# Shaping a nanobody against a Chlamydiota antidote protein

The target is a putative addiction module antidote protein from Chlamydiota, possibly just one domain of it: MTKKHRKFTQLLDEYLKDEQFAADFLSQALEEEDFSTFLLSLKDIIRVHGSVKSVAEKAHISRSTIYNLFSENSNPELKTILTLLHAIGYELRVTKKTEAAA

The starting binder is a 126-residue nanobody: QVQLVESGGGLVQAGGSLRLSCAVSGRTSSSYALGWFRQAPGKEREFVATITRRFGITLYADSVKGRFTISRDTAKNMVFLQMNSLKIEDTALYYCAVSSGGGGFEAMLRNTKLYWGQGTQVTVSS

Predicted structure:
């Protein structure tokens, strides 16, 4: 039973090696109502594309700061999120939402 | 409360094709992923494919990649599985699944907090 969960996680990790898939995965997670979904997705990306150690060094923050971001009650500052994304080679862009065509 | 109704199963010869449909009705949380799982006799239920509602991001199990295509119709709240080049080992009860709340794509992949249909039988003969 628990081995099925590990198989699904391994499948996701293989897909996340594709940089475009990973970017789309993060973008979809930002559209979720539950912000914790985005934080979990970011954790997966950090694991696949780097290590907590390497990301902490590049972002100039402690490893414990990164681990605390992924706790259930975390509400990190946007600046921290942007710093982490840049450390792993991602950026956020703001676009104006469009209404459905009339 | 969520209801899922699968259809489109049947008997088909190896190398053939089937298209499964799933109608999703009832109240769901605002974001979710839809997907397909299958269970052969004496085996554990296994992941087949998923698609996210908003961006249409797809992910497939290795055993079906290149042969199966998942799609959805968001206006009709439906999800489909086009199965081509069917093999005897694809024989199984196919279940539609939808996430029950936040966590969407992750919930589908981690097999937590899912609603399930009753399944539709696919039988592939030689």
């Amino acid at each position: 039973m628990t081995k099925k969960h590990r198989k699904f996680t391994q499948l996701l990790d293989e897909y996340l090696k594709d940089e475009q898939f990973a970017a789309d995965f993060l973008s979809q997670a930002l559209e979720e109502e539950d912000f914790s979904t985005f934080l979990l997705s970011l954790k997966d990306i950090i694991r696949v594309h780097g290590s907590v150690k390497s990301v902490a060094e590049k972002a100039h923050i402690s490893r414990s700061t990164i681990y605390n971001l992924f706790s259930e009650n975390s509400n990190p500052e946007l600046k921290t999120i942007l710093t982490l994304l840049h450390a792993i080679g991602y950026e956020l862009r703001v676009t104006k939402k469009t209404e459905a065509a009339a | 409360q969520v209801q899922l109704v699968e259809s489109g199963g049947g008997l088909v010869q190896a190398g053939g094709s089937l298209r499964l449909s799933c109608a999703v009705s009832g109240r769901t949380s605002s974001s979710y992923a839809l997907g397909w799982f299958r269970q052969a006799p004496g085996k554990e239920r296994e992941f087949v494919a998923t698609i996210t509602r908003r961006f249409g991001i797809t992910l497939y199990a290795d055993s079906v990649k290149g042969r199966f295509t998942i799609s959805r119709d968001t206006a009709k709240n439906m999800v489909f599985l086009q199965m081509n080049s069917l093999k005897i080992e694809d024989t199984a009860l196919y279940y539609c699944a939808v996430s029950s709340g936040g966590g969407g794509f992750e919930a589908m992949l981690r097999n937590t907090k899912l609603y399930w249909g009753q399944g539709t039988q696919v039988t592939v003969s030689s």

Numbering is sequential along each chain, not by an antibody scheme. The site is mostly helical, with the target's hydrophobic Phe8, Leu11, Leu12, Tyr15, Phe21, Phe25 and Leu40 accompanied by Gln28 and the acidic Asp24, Glu31, Glu32, Asp34 and Asp44. The nanobody engages it mainly through CDR2 and CDR3.

Every structure and effect described here is a computational prediction, not a measurement. Each round modifies the best design so far, called the parent sequence.

## Round 1

Y32S/R110S leaves predicted affinity about level. CDR3's Arg110 gives up its salt bridge to the target's Asp44 and its packing on His5, while CDR1's Tyr32 was only grazing the target. Neither side chain looks essential here, and the parent sequence stays.

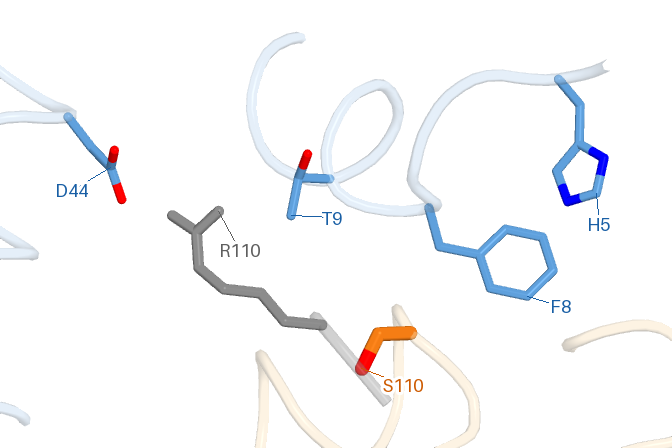
R110S near the target's His5, Phe8 and Asp44, with the old side chain gray, the new one orange and target residues blue. The close-ups each come from a single predicted structure, whose polar contacts are dashed; the description keeps to bonds found in a majority of the models.

## Round 2

F55L/R110H scores about even with the parent sequence and is not kept. It removes the CDR2 ring lying against the target's Ser27, Gln28 and Glu31, along with Arg110. The variant's placement is too uncertain to say what replaces those contacts.

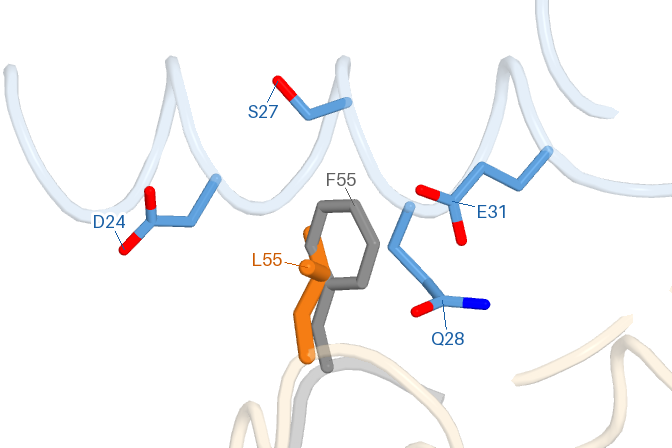
F55L beside the target's Asp24, Ser27, Gln28 and Glu31.

## Round 3

T52L/F55L underperforms in silico. CDR2's Thr52 hydrogen-bonds to the target's Gln28, which a leucine side chain cannot do. Since F55L was tolerated in round 2, suspicion falls on position 52, though there is no reliable pose to check.

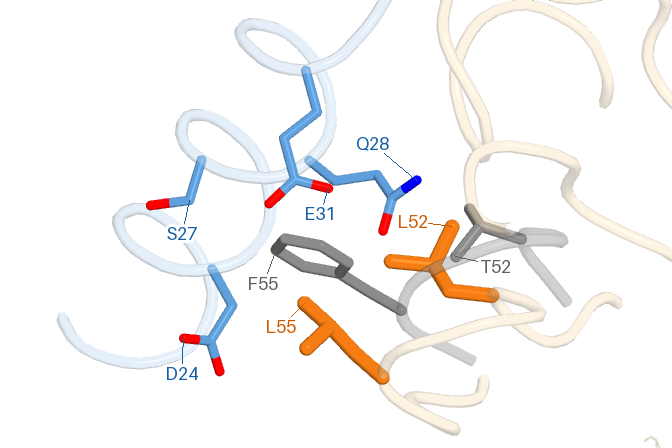
F55L and T52L with the target's Asp24, Ser27, Gln28 and Glu31.

## Round 4

With Y32N/L59Y, computed binding goes down. CDR2's Leu59 nestles against the target's Leu11, Leu12 and Tyr15, where tyrosine may be too bulky. The model cannot place this variant with confidence, and Asn32 may share the blame.

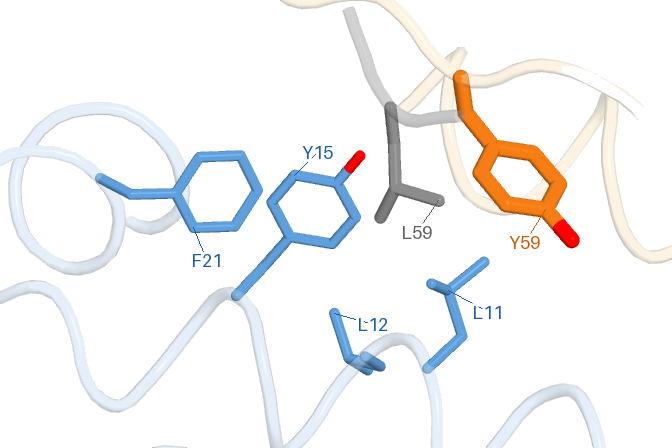
L59Y by the target's Leu11, Leu12, Tyr15 and Phe21.

## Round 5

L59F/G102L is disfavored by the calculation, again without a dependable pose. A second ring at binder position 59 suggests that shape matters beyond hydrophobicity. However, replacing Gly102, which skims the target's Asp34 and Thr37, could also constrain CDR3.

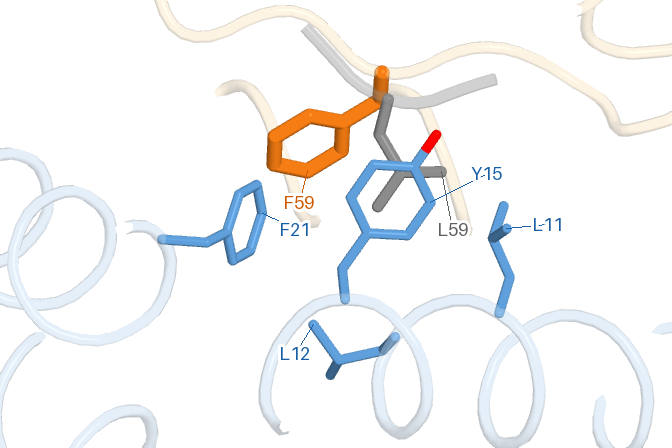
L59F by the target's Leu11, Leu12, Tyr15 and Phe21.

## Round 6

Predicted affinity rises sharply with T52S/E106Y. CDR3's Glu106 sat close to the target's Asp44, like charge against like. Tyr106 instead hydrogen-bonds to that aspartate and lays its ring against the target's Leu12, Phe25, Thr37 and Leu40. The binder's Ser52 preserves the bond to Gln28, so tyrosine is the likelier source of the gain, though it is not tested alone. This becomes the parent sequence.

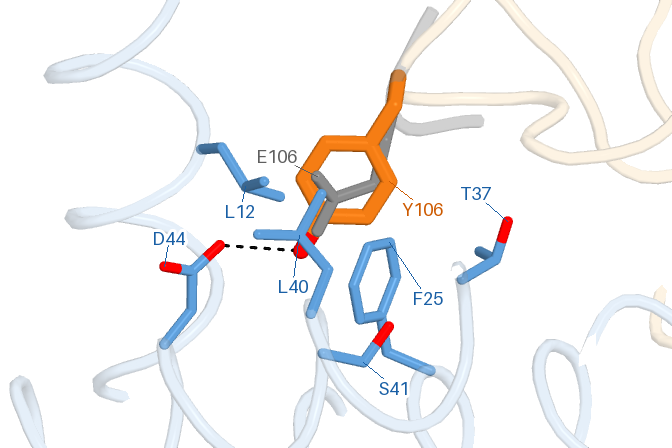
E106Y among the target's Leu12, Phe25, Thr37, Leu40 and Asp44.

## Round 7

L59S/R110H scores far below the parent sequence, with no trustworthy pose. The binder's Arg110 now only brushes the target, and histidine was tolerated there earlier. The probable cost is putting a small polar serine against the target's Leu11, Leu12 and Tyr15.

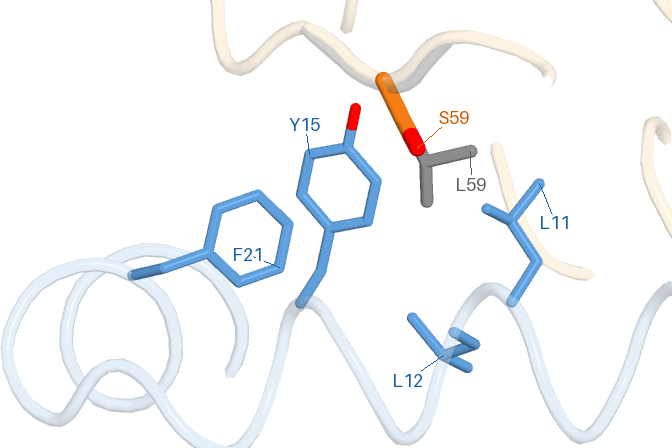
L59S, laid onto the earlier design's pose, with the target's Leu11, Leu12, Tyr15 and Phe21.

## Round 8

Computed binding drops steeply for Y106F/L109I. The pose shifts: lacking the hydroxyl that reached the target's Asp44, the ring leaves Leu12 and Leu40 for Gln28, Ala29 and Glu32. CDR3's Ile109 also trades the target's Leu12 for Phe25, and Ser52 loses its hydrogen bond. The hydroxyl may hold the loop in register, although the isoleucine could contribute to the shift.

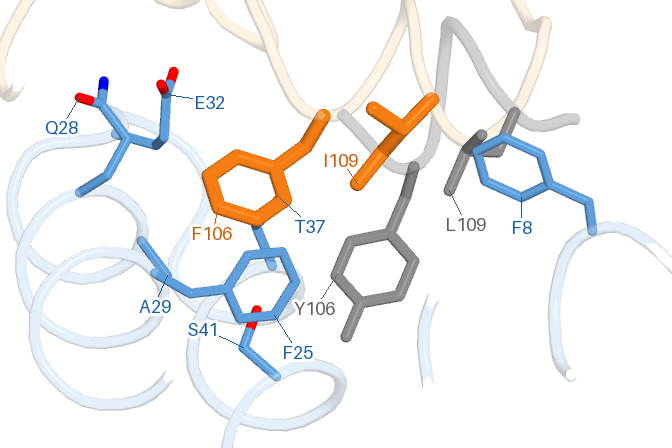
Y106F and L109I with the target's Phe8, Phe25, Gln28, Glu32 and Thr37.

## Round 9

S52D/Y106L is strongly disfavored by the calculation. Leucine offers neither the ring nor the hydroxyl of the binder's Tyr106, and Asp52 brings negative charge toward an acidic stretch around the target's Gln28. Either could hurt, and the pose is too doubtful to separate them.

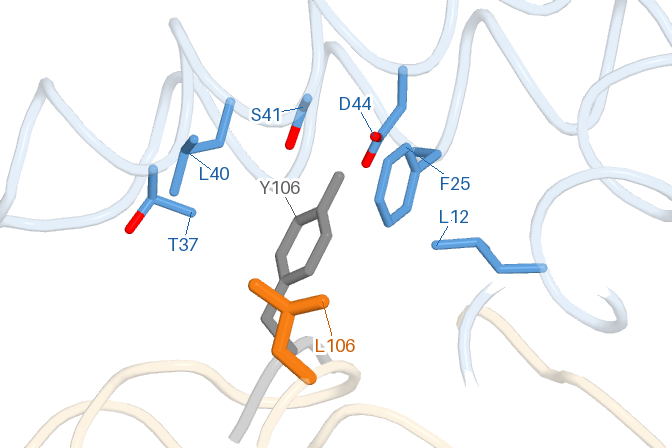
Y106L amid the target's Leu12, Phe25, Thr37, Leu40 and Asp44.

## Round 10

Y32N/I57Y underperforms by a wide margin in silico. CDR2's Ile57 fits against the target's Phe21, Asp24, Phe25 and Gln28, whereas the larger tyrosine retains only Phe21, suggesting a poor fit. The binder's Asn32 also loses the packing and backbone hydrogen bond that Tyr32 made with the target's Glu32.

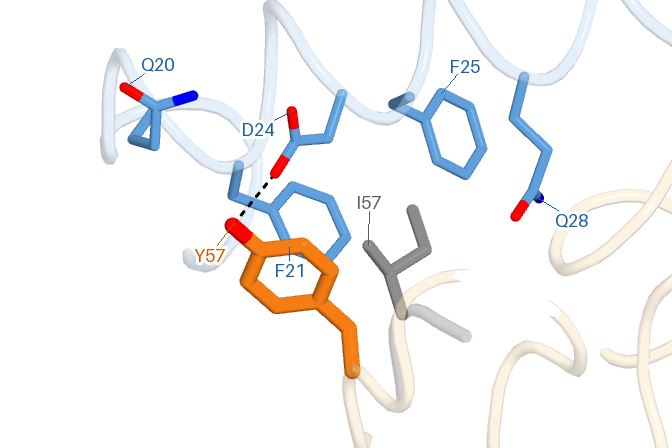
I57Y near the target's Phe21, Asp24, Phe25 and Gln28.

## Round 11

Y32W/R53K makes no real difference to computed binding, so the parent sequence stands. Neither Trp32 nor CDR2's Lys53 keeps a stable contact with the target's Glu32. Tyr32's contacts thus seem expendable, which points toward I57Y as the main problem in round 10.

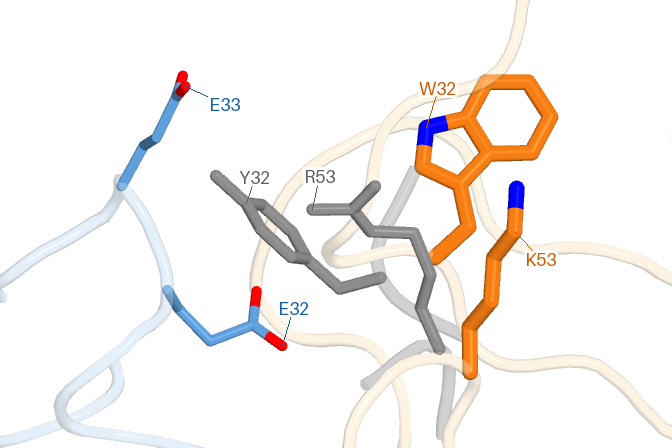
Y32W and R53K near the target's Glu32 and Glu33.

## Round 12

F55R/L109G outperforms the parent sequence in silico and replaces it. Where Phe55 offered the target's acidic helix a nonpolar ring, Arg55 forms salt bridges to Asp24 and Glu31 while still lying against Gln28. The binder's Arg54 also gains a bridge to the target's Glu32. Gly109 surrenders packing on the target's Phe8 and Leu12, but Leu59 picks up Phe8. Charge pairing is the natural reading, though the glycine may help too.

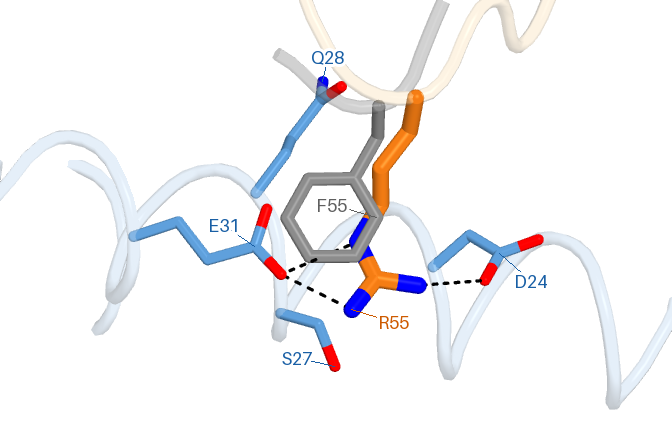
F55R beside the target's Asp24, Ser27, Gln28 and Glu31.

## Round 13

Predicted affinity holds steady with G102P/N111D, which is not carried forward. CDR3's Asp111 makes a salt bridge to the target's Lys4, where asparagine had no lasting contact. Pro102, like the glycine, merely grazes the target's Asp34. The binder's Arg54 loses its bridge to Glu32, so gains and losses may cancel.

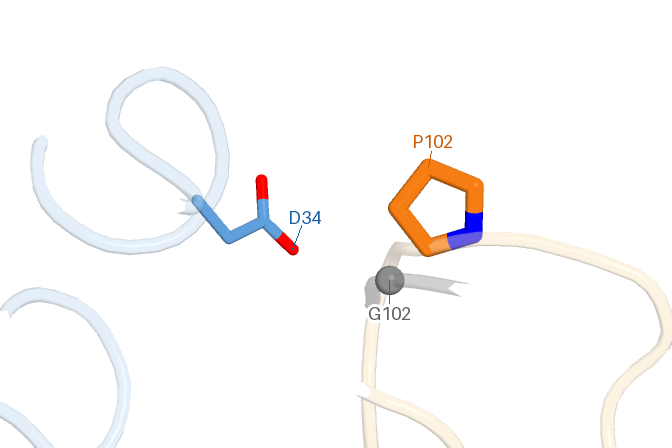
G102P next to the target's Asp34.

## Round 14

Y32L/Y106R scores below the parent sequence. The binder's Arg106 pairs with the target's Asp44 and still touches Leu40, but abandons Leu12, Phe25, Thr37 and Ser41. A salt bridge apparently cannot replace the ring's packing. Leu32 also forfeits a hydrogen bond to the target's Asp34, so the cost may be shared.

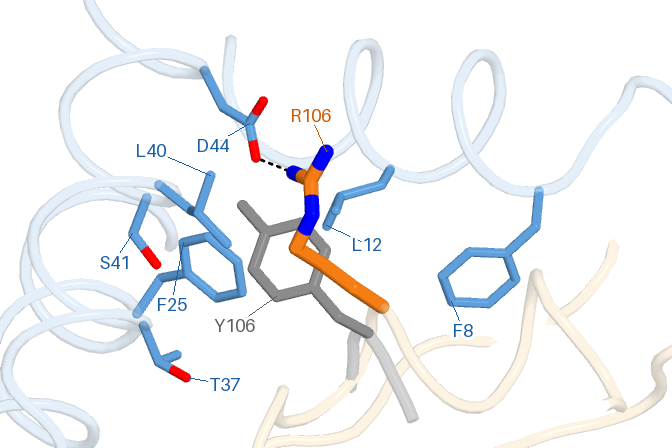
Y106R with the target's Leu12, Phe25, Thr37, Leu40 and Asp44.

## Round 15

Computed binding goes up with R53W/N111D, the new parent sequence. Asp111 again reaches the target's Lys4, this time without the losses seen alongside Pro102. Binder position 53 makes no persistent contact as arginine or tryptophan, so the contacts cannot explain any part it plays.

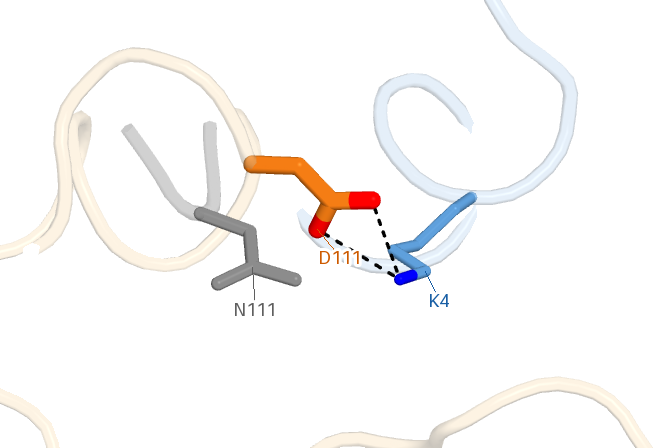
N111D with the target's Lys4.

## Round 16

R55P/F105W sends predicted affinity far down. Proline removes the binder's salt bridges to the target's Asp24 and Glu31 and may distort CDR2. Trp105 in CDR3 meets the same target rings as Phe105 did, Phe21 and Phe25, making proline the likelier culprit. The binder's Tyr32 also loses its contacts.

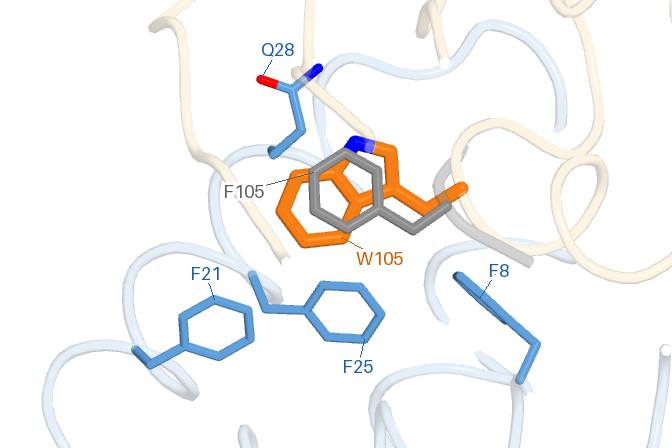
F105W among the target's Phe8, Phe21, Phe25 and Gln28.

## Round 17

T58R/R110Q performs much like the parent sequence in silico and is set aside. CDR2's position 58 only skirts the target's Tyr15 and Phe21 with either side chain, and Gln110 gives up just a glancing touch on the target's His5. Both positions look peripheral.

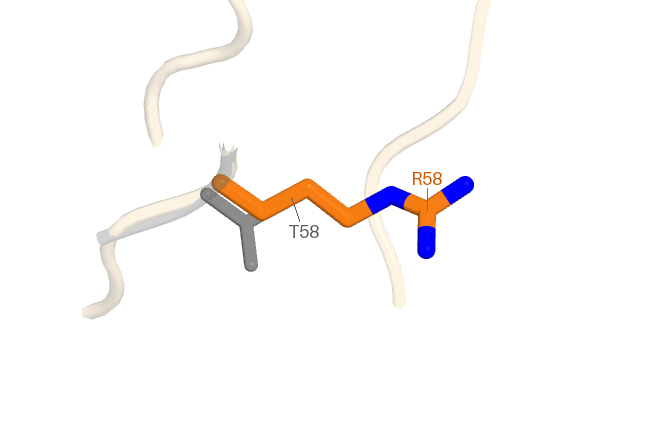
T58R, with no target residue close enough to be drawn.

## Round 18

I57R/T58F scores far below the parent sequence. The binder's Arg57 gains a salt bridge to the target's Asp24 but loses isoleucine's packing on Phe21 and Gln28, while Arg54 loses its bridge to Glu32. Phe58 stays marginal. Aliphatic fit seems to matter more than charge at position 57, especially with Arg55 already serving that aspartate.

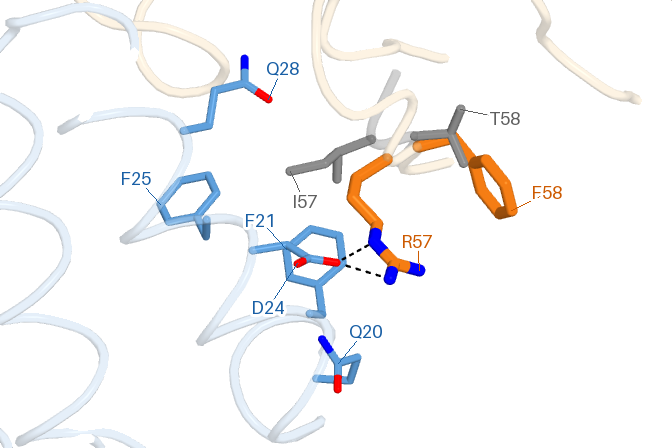
I57R and T58F near the target's Phe21, Asp24, Phe25 and Gln28.

## Round 19

L59V/M108E is heavily disfavored by the calculation. The shorter Val59 no longer reaches the target's Leu12, and CDR3's Glu108 lies against the target's Lys7 instead of Phe8, where methionine packed. The pose shifts, breaking the binder's Gly103 backbone hydrogen bonds to Asp34 and Thr37. Both substitutions plausibly weaken the hydrophobic center.

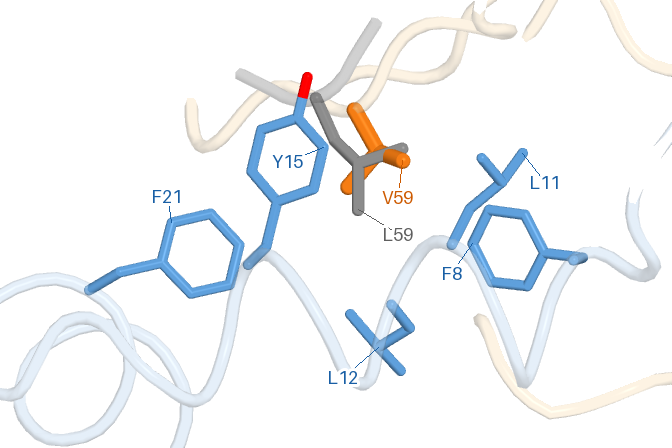
L59V with the target's Phe8, Leu11, Leu12, Tyr15 and Phe21.

## What this target wants

The best design comes from round 15 and carries T52S/R53W/F55R/E106Y/L109G/N111D. It scores far above the start, and its predicted interface is confident.

Its sequence is: QVQLVESGGGLVQAGGSLRLSCAVSGRTSSSYALGWFRQAPGKEREFVATISWRRGITLYADSVKGRFTISRDTAKNMVFLQMNSLKIEDTALYYCAVSSGGGGFYAMGRDTKLYWGQGTQVTVSS

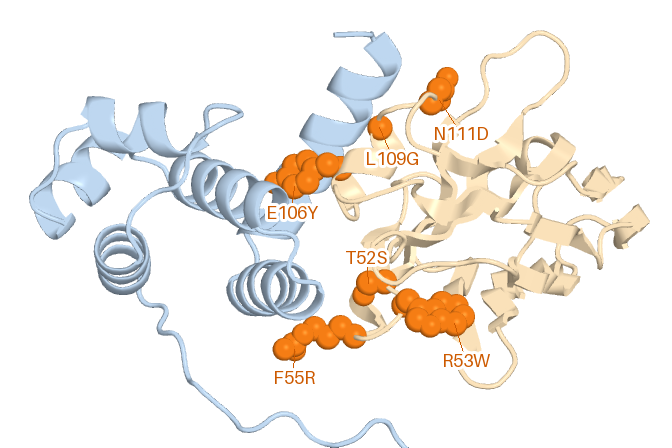
The final complex, with the target pale blue, the binder pale orange and side chains that differ from the start as orange spheres.

The predictions favor a closely fitted hydrophobic center. The binder's Leu59, supported by Phe47 and Met108, covers the target's patch of Phe8, Leu11, Leu12 and Tyr15, while Ile57 and Phe105 meet the target's Phe21. Binder position 106 does best as tyrosine, which combines ring packing with a hydrogen bond to the target's Asp44.

Around that center, they favor complementary polar groups: a small hydroxyl side chain at binder position 52 for the target's Gln28, arginines at 54 and 55 for Asp24, Glu31 and Glu32, and aspartate at 111 for Lys4. The backbone of the binder's Gly103 adds hydrogen bonds to the target's Asp34 and Thr37. Binder positions 32, 53, 58 and 110 appear more permissive.

The calculations argue against an acid facing the target's Asp44, proline at binder position 55, larger or smaller residues at 59, and trading packing for a salt bridge at 57 or 106. Because every substitution comes paired with another, these preferences remain inferences.